The target is an HTH marR-type domain-containing protein from the Terrabacteria group, with the sequence: MDVTERRITRIARGVGIFTHQIMRRMGIGPSELDVLLYVRWHPGTTMTELCRRLEIDKGAAARQLASLQAKGYLRREPNPADGRSQLLFATEKGDALRSSKQHLEELFYEWLLEPLSEEEQKELARLLEIVERRCWEERQADFPHVRERFLEEEKRHAEQEPQPEKKGGE

The starting design is a minibinder of 81 residues: MTLEEFFEKLVELNKGEIEDAVEENDELSEKQIRKLYLQLDFDTMEKEGKKLSPKEKEELERMFFDHVRKLQKEKAERKSS

Here is the predicted structure of the unmutated complex.
């Protein structure tokens, strides 16, 4: 019997919906995000250095930088050491996207846990760590114990009932 | 706090994402590791009040690459045992 009533699964789905909606509202594609994150971490970088580090071609980088600048996420400054290049910086709007998907998830969980006391939050965290570690170890081993339990249950049902045809037949 | 302490807290904060990336891939390219690094939760670390110099940021990224490569080696050893 699942005493959690699939609540961990249902909560994870809700968090996923939230983070997805926020990322969609930002209007930034995955390639643009990589560029923005690089510039945020390396203020004053150049397109040449960015292309080298992210392993993207100059044409793609130029389009992504132009798009990010047009959307207000990046700005450029003249490079005093090399007049033919520009230094790249994130704007305040660009810095607002500095947070990872993990940060959005943390905001969501902080709000969810607010009704709990500090002690209840600590106990929940402790219990989740125990369960999560066990889950992680099972994943690393490719699910040997849970797979065995499923096969044993499948065998028991086959011995008690006529052999039904598998679901998903034509 | 020291750069090493900063790194340890950063890795612990992002442990799940790092472990998932290592377990889901037999080998991560430098590009994949850099993408993972750039997506770490540095915003929470900024609450510690430490501003990293450009040299410290370079060292931190190198420490992260080494950490991921160590995890990949440990995974390969587990599969060989």
């Amino acid at each position: 019997m699942d005493v959690t009533e699939r609540r961990i699964t249902r909560i994870a789905r809700g968090v996923g919906i939230f983070t997805h909606q926020i990322m969609r509202r930002m209007g930034i594609g995955p390639s643009e995000l990589d560029v923005l994150l690089y510039v945020r971490w390396h203020p004053g970088t150049t397109m040449t250095e960015l292309c080298r580090r992210l392993e993207i071609d100059k044409g793609a980088a130029a389009r992504q930088l132009a798009s990010l600048q047009a959307k207000g996420y990046l700005r450029r400054e003249p490079n005093p050491a090399d007049g033919r290049s520009q230094l790249l910086f994130a704007t305040e709007k660009g810095d607002a996207l500095r947070s990872s998907k993990q940060h959005l998830e943390e905001l969501f969980y902080e709000w969810l846990l607010e009704p709990l006391s500090e002690e209840e939050q600590k106990e929940l965290a402790r219990l989740l760590e125990i369960v999560e570690r066990r889950c992680w170890e099972e994943r690393q081993a490719d699910f040997p114990h849970v797979r065995e339990r499923f096969l044993e249950e499948e065998k028991r049902h086959a011995e008690q009932e006529p052999q039904p045809e598998k679901k998903g037949g034509e | 706090m020291t750069l090493e302490e900063f790194f340890e807290k950063l890795v612990e904060l992002n442990k799940g994402e790092i472990e998932d990336a290592v377990e889901e891939n037999d080998e991560l390219s430098e590009k994949q590791i850099r993408k993972l690094y750039l997506q770490l939760d540095f915003d929470t670390m900024e609450k510690e009040g430490k501003k990293l110099s450009p040299k410290e940021k370079e060292e931190l990224e190198r420490m992260f690459f080494d950490h991921v490569r160590k995890l990949q080696k440990e995974k390969a050893e587990r599969k060989s045992s």

The site on the target is mostly helical. One part combines L37, Y38, W41 and L54 with the charged D34, R40, R53 and E55. Another runs from R98 in a loop to E106 in a helix, and a further helical patch presents W136, R139 and Q140. In the starting design, binder helix 1 meets that patch and target Q102, helix 2 lies across the region around target W41 and reaches R98, and the following loop and helix 3 also approach W41. All structures and binding effects described here are computed, and none is measured.

## K31F in helix 2

If the binder takes on K31F, its engagement with the target will likely be preserved. The lysine only grazes target L54 and E55, whereas phenylalanine rests against both. Meanwhile, binder K57 loses its hydrogen bond to the backbone of target W41, and binder E61 its salt bridge to target R53. The closer local fit may be offset by these losses in helix 3. The starting design remains the current lead.

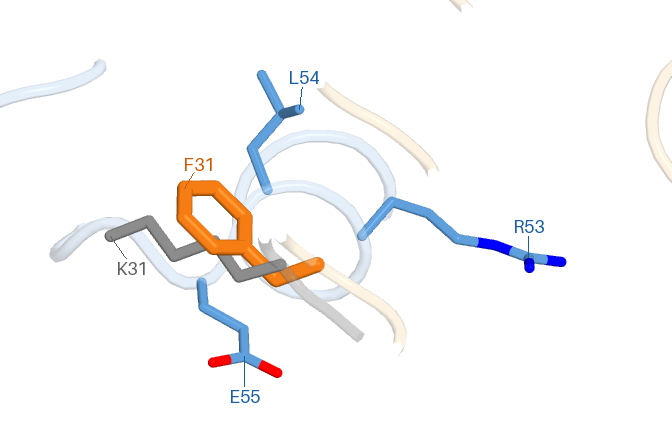
K31F beside target R53, L54 and E55, with the old side chain in gray, the new one in orange and target residues in blue. Throughout, dashed lines are the polar contacts of just the one model drawn; a bond that most other predictions lack is treated as absent in the text.

## D20Y in helix 1

Where D20Y is made, the binder's predicted affinity falls. The aspartate forms a salt bridge with target R139, which a bulky, neutral tyrosine cannot reproduce. Loss of that charge pair is a plausible cause, although the variant cannot be placed reliably enough to read its new contacts. The change is not kept.

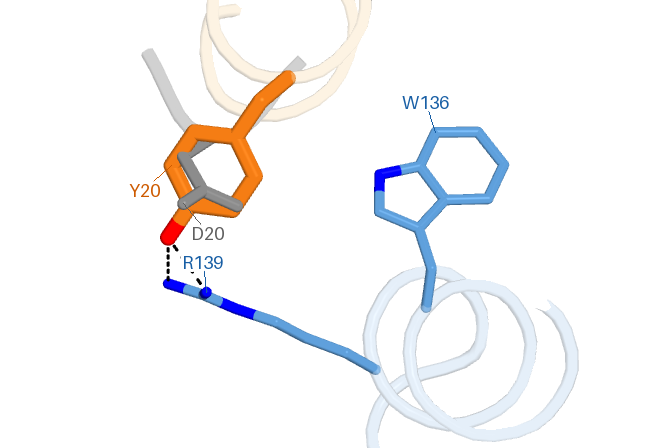
D20Y shown with target W136 and R139.

## Y37F in helix 2

The predicted effect of Y37F on binding is positive. Tyrosine both lies against target W41 and hydrogen bonds to it, while phenylalanine gives up the hydroxyl and keeps the ring contact. Elsewhere, binder R78 comes into contact with target Q140. A polar group must shed water to enter an interface, so the hydrogen bond may not have repaid that cost, leaving a plain aromatic ring the better partner for the tryptophan. This variant becomes the current lead.

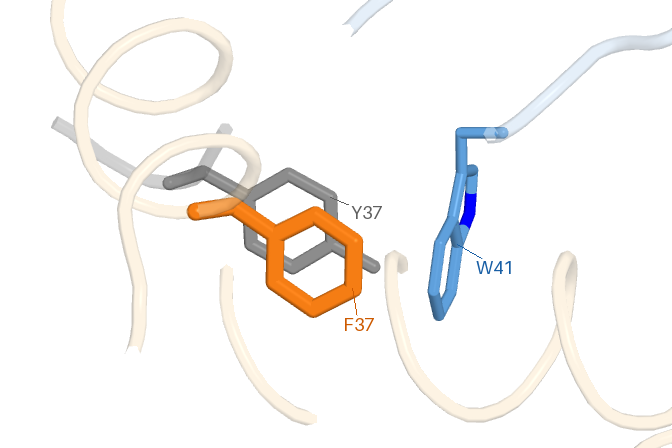
Y37F next to target W41.

## D20L in helix 1

Modelling D20L suggests poorer binding to the target than the current lead achieves. The salt bridge to target R139 gives way to a glancing contact from leucine. Binder N14 and E17 also lose their contacts with target Q102, and binder Q39 its hydrogen bond to target D34. An aromatic and an aliphatic replacement both fare worse, which points to the negative charge as the useful feature. D20 stays.

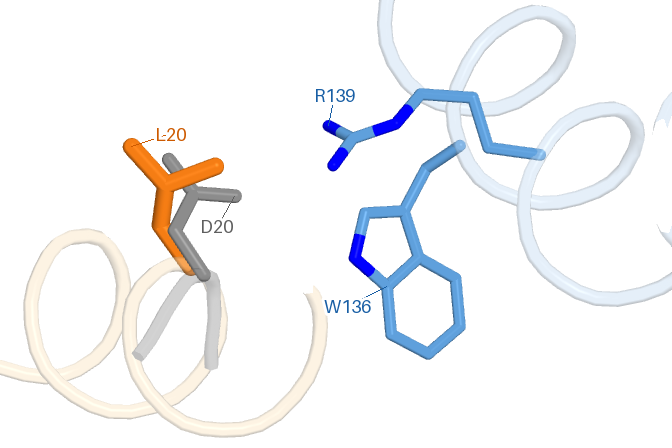
D20L shown with target W136 and R139.

## L38T in helix 2

For the L38T variant, the computed result is a large loss of binding relative to the current lead. Leucine sits against target L37, Y38 and W41, a hydrophobic cluster well matched to its branched hydrocarbon tip. Threonine is shorter, polar and less favorable in a helix, so it probably covers this surface poorly. That remains an inference, since the variant's position on the target is uncertain. L38 is retained.

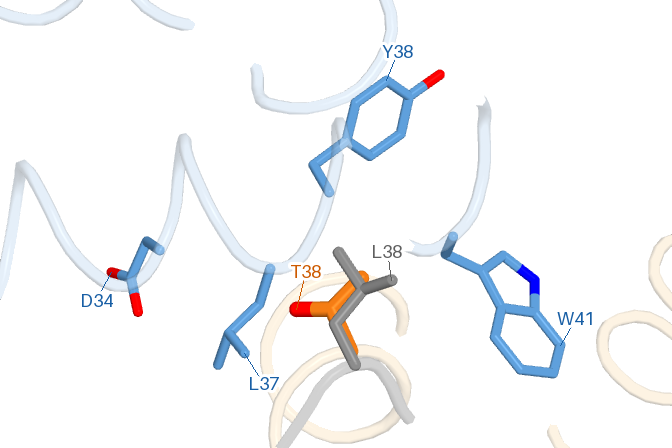
L38T with target D34, L37, Y38 and W41.

## N14H in helix 1

The model suggests that N14H leaves affinity for the target lower than before. In the current lead, the asparagine hydrogen bonds to target Q102; histidine touches the same residue without that bond. Contacts also disappear between binder E17 and target Q102, binder E23 and target W136, and binder Q39 and target D34. The ring may be a poor geometric substitute for the small amide, disturbing how the binder sits. The change is dropped.

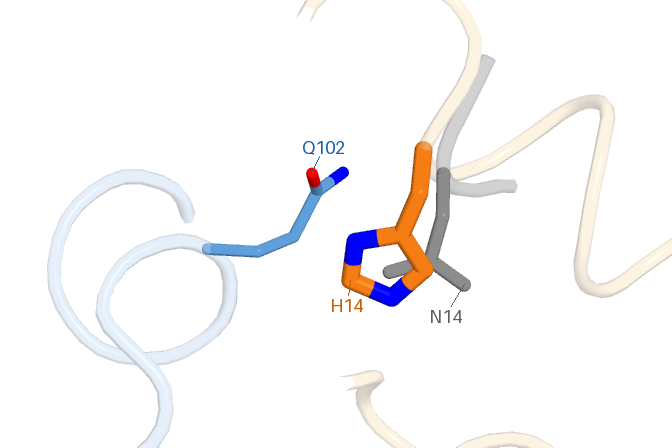
N14H beside target Q102.

## N14L in helix 1

With N14L, the binder's engagement with the target will likely be impaired. Leucine is close to asparagine in size, but its side chain cannot hydrogen bond to target Q102. No dependable bound arrangement emerges for this variant. Taken with the histidine result, the outcome suggests that the amide's polar contact matters in the current lead, which keeps N14.

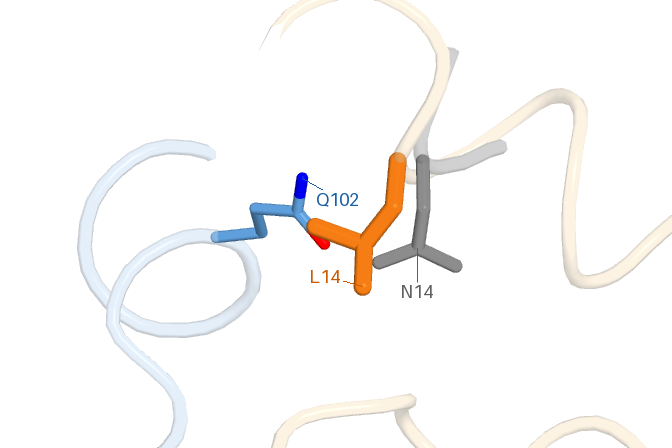
N14L near target Q102, with the variant laid onto the earlier design's pose.

## K31A in helix 2

Where K31A is made, predicted affinity climbs. In the current lead the lysine contacts target E55, whereas alanine fits against both L54 and E55. Binder R34 and K35 also gain contact with target L54, and binder D43 gains a hydrogen bond to the backbone of target S99. Alanine favors a helix, and its small size may let helix 2 settle closer. That reading fits the lack of benefit from bulky phenylalanine in the starting design. K31A joins Y37F in the current lead.

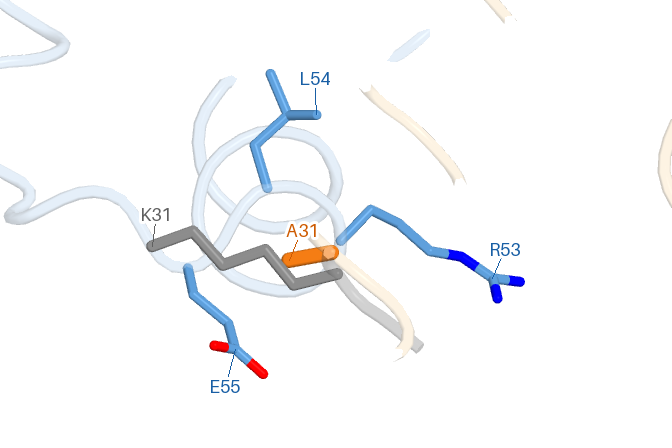
K31A with target R53, L54 and E55.

## E19I in helix 1

The expected effect of E19I on binding is neutral. Glutamate and isoleucine each lean on target W136, but binder E23 loses its own contact with that ring in the variant. A more hydrophobic side chain seems to offer no net advantage here, perhaps because the glutamate's methylene groups already supply enough nonpolar surface. The current lead is unchanged.

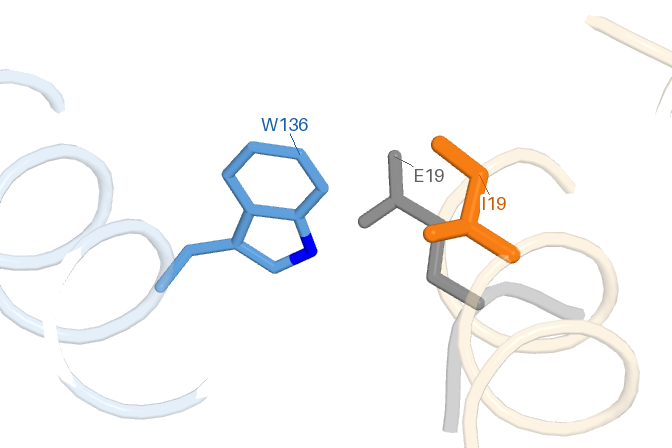
E19I next to target W136.

## D41V in helix 2

Modelling D41V suggests better binding to the target. The binder's aspartate hydrogen bonds to target S100 and touches Q102 and H103, but it also lies near the like charge of target E106. Valine contacts target W41 instead. Its neighbor, binder F42, gains contact with target L37 and R40, while binder D43 trades its packing against target R98 and its bond to the S99 backbone for a hydrogen bond to target S100.

Relief of charge repulsion and fuller hydrophobic coverage around the tryptophan may both contribute, and this variant cannot separate them. D41V is carried forward with Y37F and K31A.

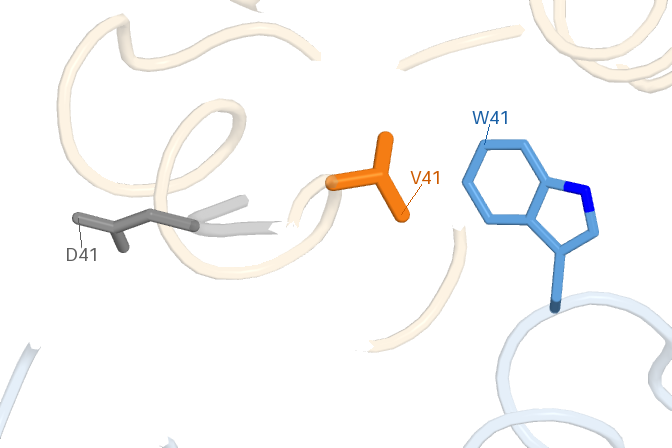
D41V beside target W41, with the old binder laid onto the new pose.

## D20E in helix 1

For the D20E variant, predicted binding is on a par with the current lead. Glutamate is longer by a methylene group, yet it keeps the salt bridge to target R139. Set against the losses with tyrosine and leucine, this supports the view that the position needs a carboxylate and allows some freedom in reach. The current lead keeps aspartate.

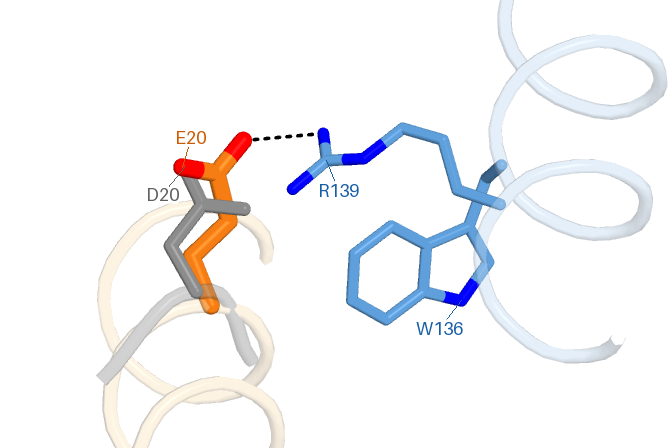
D20E shown with target W136 and R139.

## R34L in helix 2

The model suggests that R34L leaves affinity about where it was. The arginine lies along target Y38, R53 and L54 and hydrogen bonds to the R53 backbone, at the price of bringing positive charges together. Leucine covers the same residues with neither the bond nor the repulsion. Binder E61 gains hydrogen bonds to target W41 and H42 and a salt bridge to R53, while binder Q39 loses its bond to target D34. These exchanges appear to balance, and the change is not adopted.

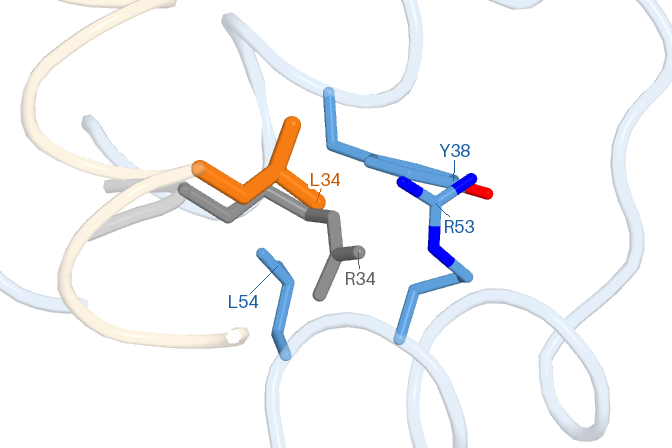
R34L with target Y38, R53 and L54.

## E17S in helix 1

If the binder takes on E17S, its engagement with the target will likely stay much the same. In the current lead, E17 has no stable contact with the target, and serine only brushes target Q102. There seems to be little to lose or gain from shortening this side chain, and E17 remains.

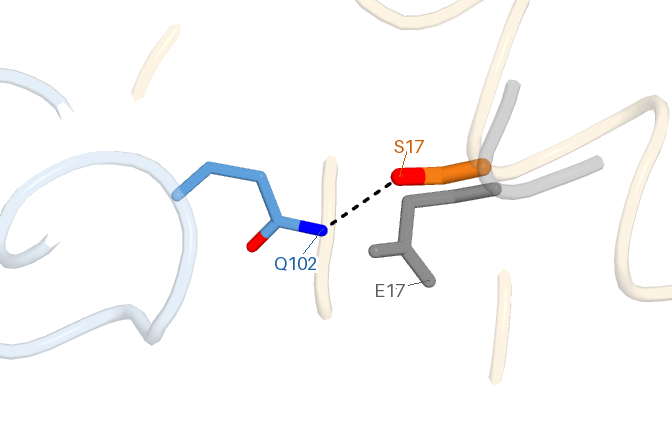
E17S near target Q102.

## K35R in helix 2

Where K35R is made, predicted affinity is preserved. Both side chains rest against target D34 and L54, and arginine adds a salt bridge to the former and a hydrogen bond to the backbone of the latter. The contacts do not explain why these additions bring no gain. The current lead keeps lysine.

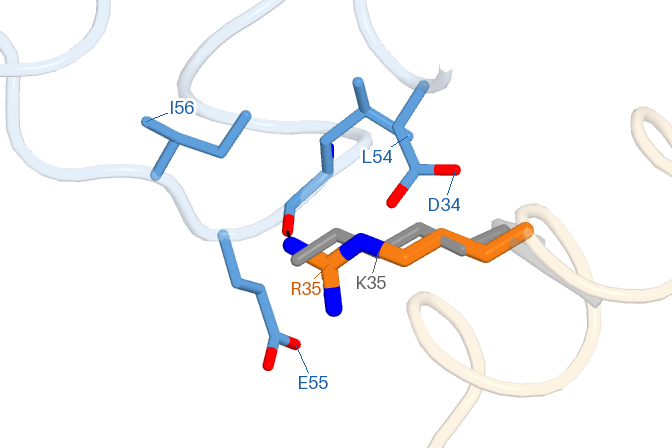
K35R with target D34, L54, E55 and I56.

## E46S in helix 2

The computed effect of E46S on binding is neutral. Glutamate lies against target R98 and forms a salt bridge with it, whereas serine scarcely reaches it. This pairing appears dispensable, possibly because binder D43 also pairs with target R98 in the current lead. The change is not carried forward.

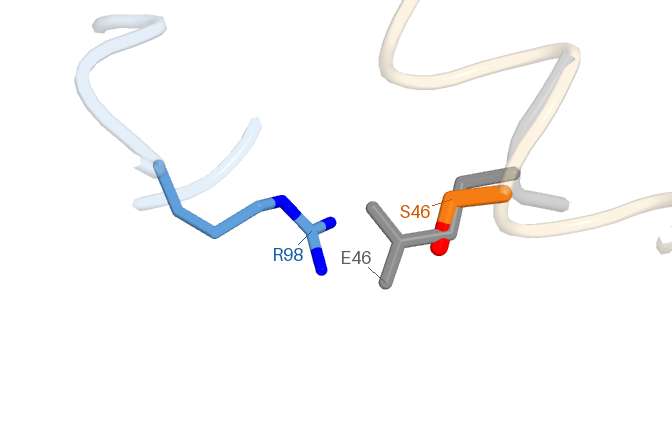
E46S beside target R98.

## The resulting design and the target's preferences

The best design overall carries K31A, Y37F and D41V, and is predicted to bind far better than the start, with a confidently modelled interface. Its sequence is: MTLEEFFEKLVELNKGEIEDAVEENDELSEAQIRKLFLQLVFDTMEKEGKKLSPKEKEELERMFFDHVRKLQKEKAERKSS

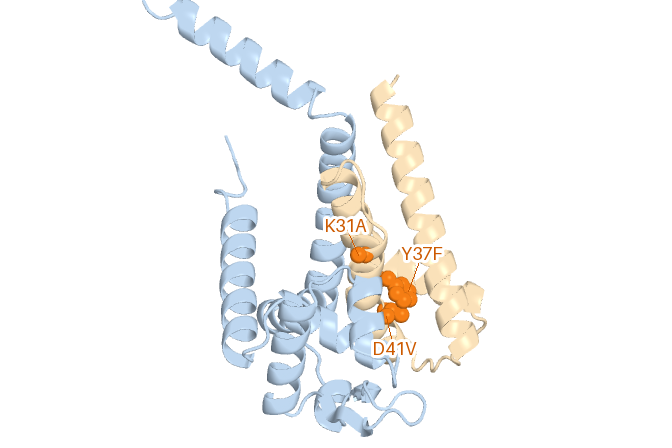
The whole final complex, with the target in pale blue, the binder in pale orange and the side chains changed by K31A, Y37F and D41V as orange spheres.

The predictions favor a hydrophobic face on binder helix 2, centered on target W41 and extending to L37 and Y38. Binder L38 contacts this whole cluster, and replacing it with the smaller, polar threonine causes the largest predicted loss. Phenylalanine is preferred to tyrosine at binder position 37, and valine to aspartate at 41, where an acid sits near target E106. Binder F42, M45, L52 and K57 also surround the tryptophan, though none is varied here. At binder position 31, a small alanine suits the approach to target L54 and E55.

Among polar contacts, the predictions favor an acid of either length at binder position 20, opposite target R139. They also favor asparagine over histidine or leucine at binder position 14, with the caution that its bond to target Q102 is not among the final design's contacts. Binder positions 17, 19, 34, 35 and 46 each tolerate the single change tried, so gaining or losing a salt bridge does not by itself predict an outcome. The changes to avoid, on this computed evidence, are removing the binder's charge at 20, replacing its amide at 14 and, above all, putting a small polar side chain at 38.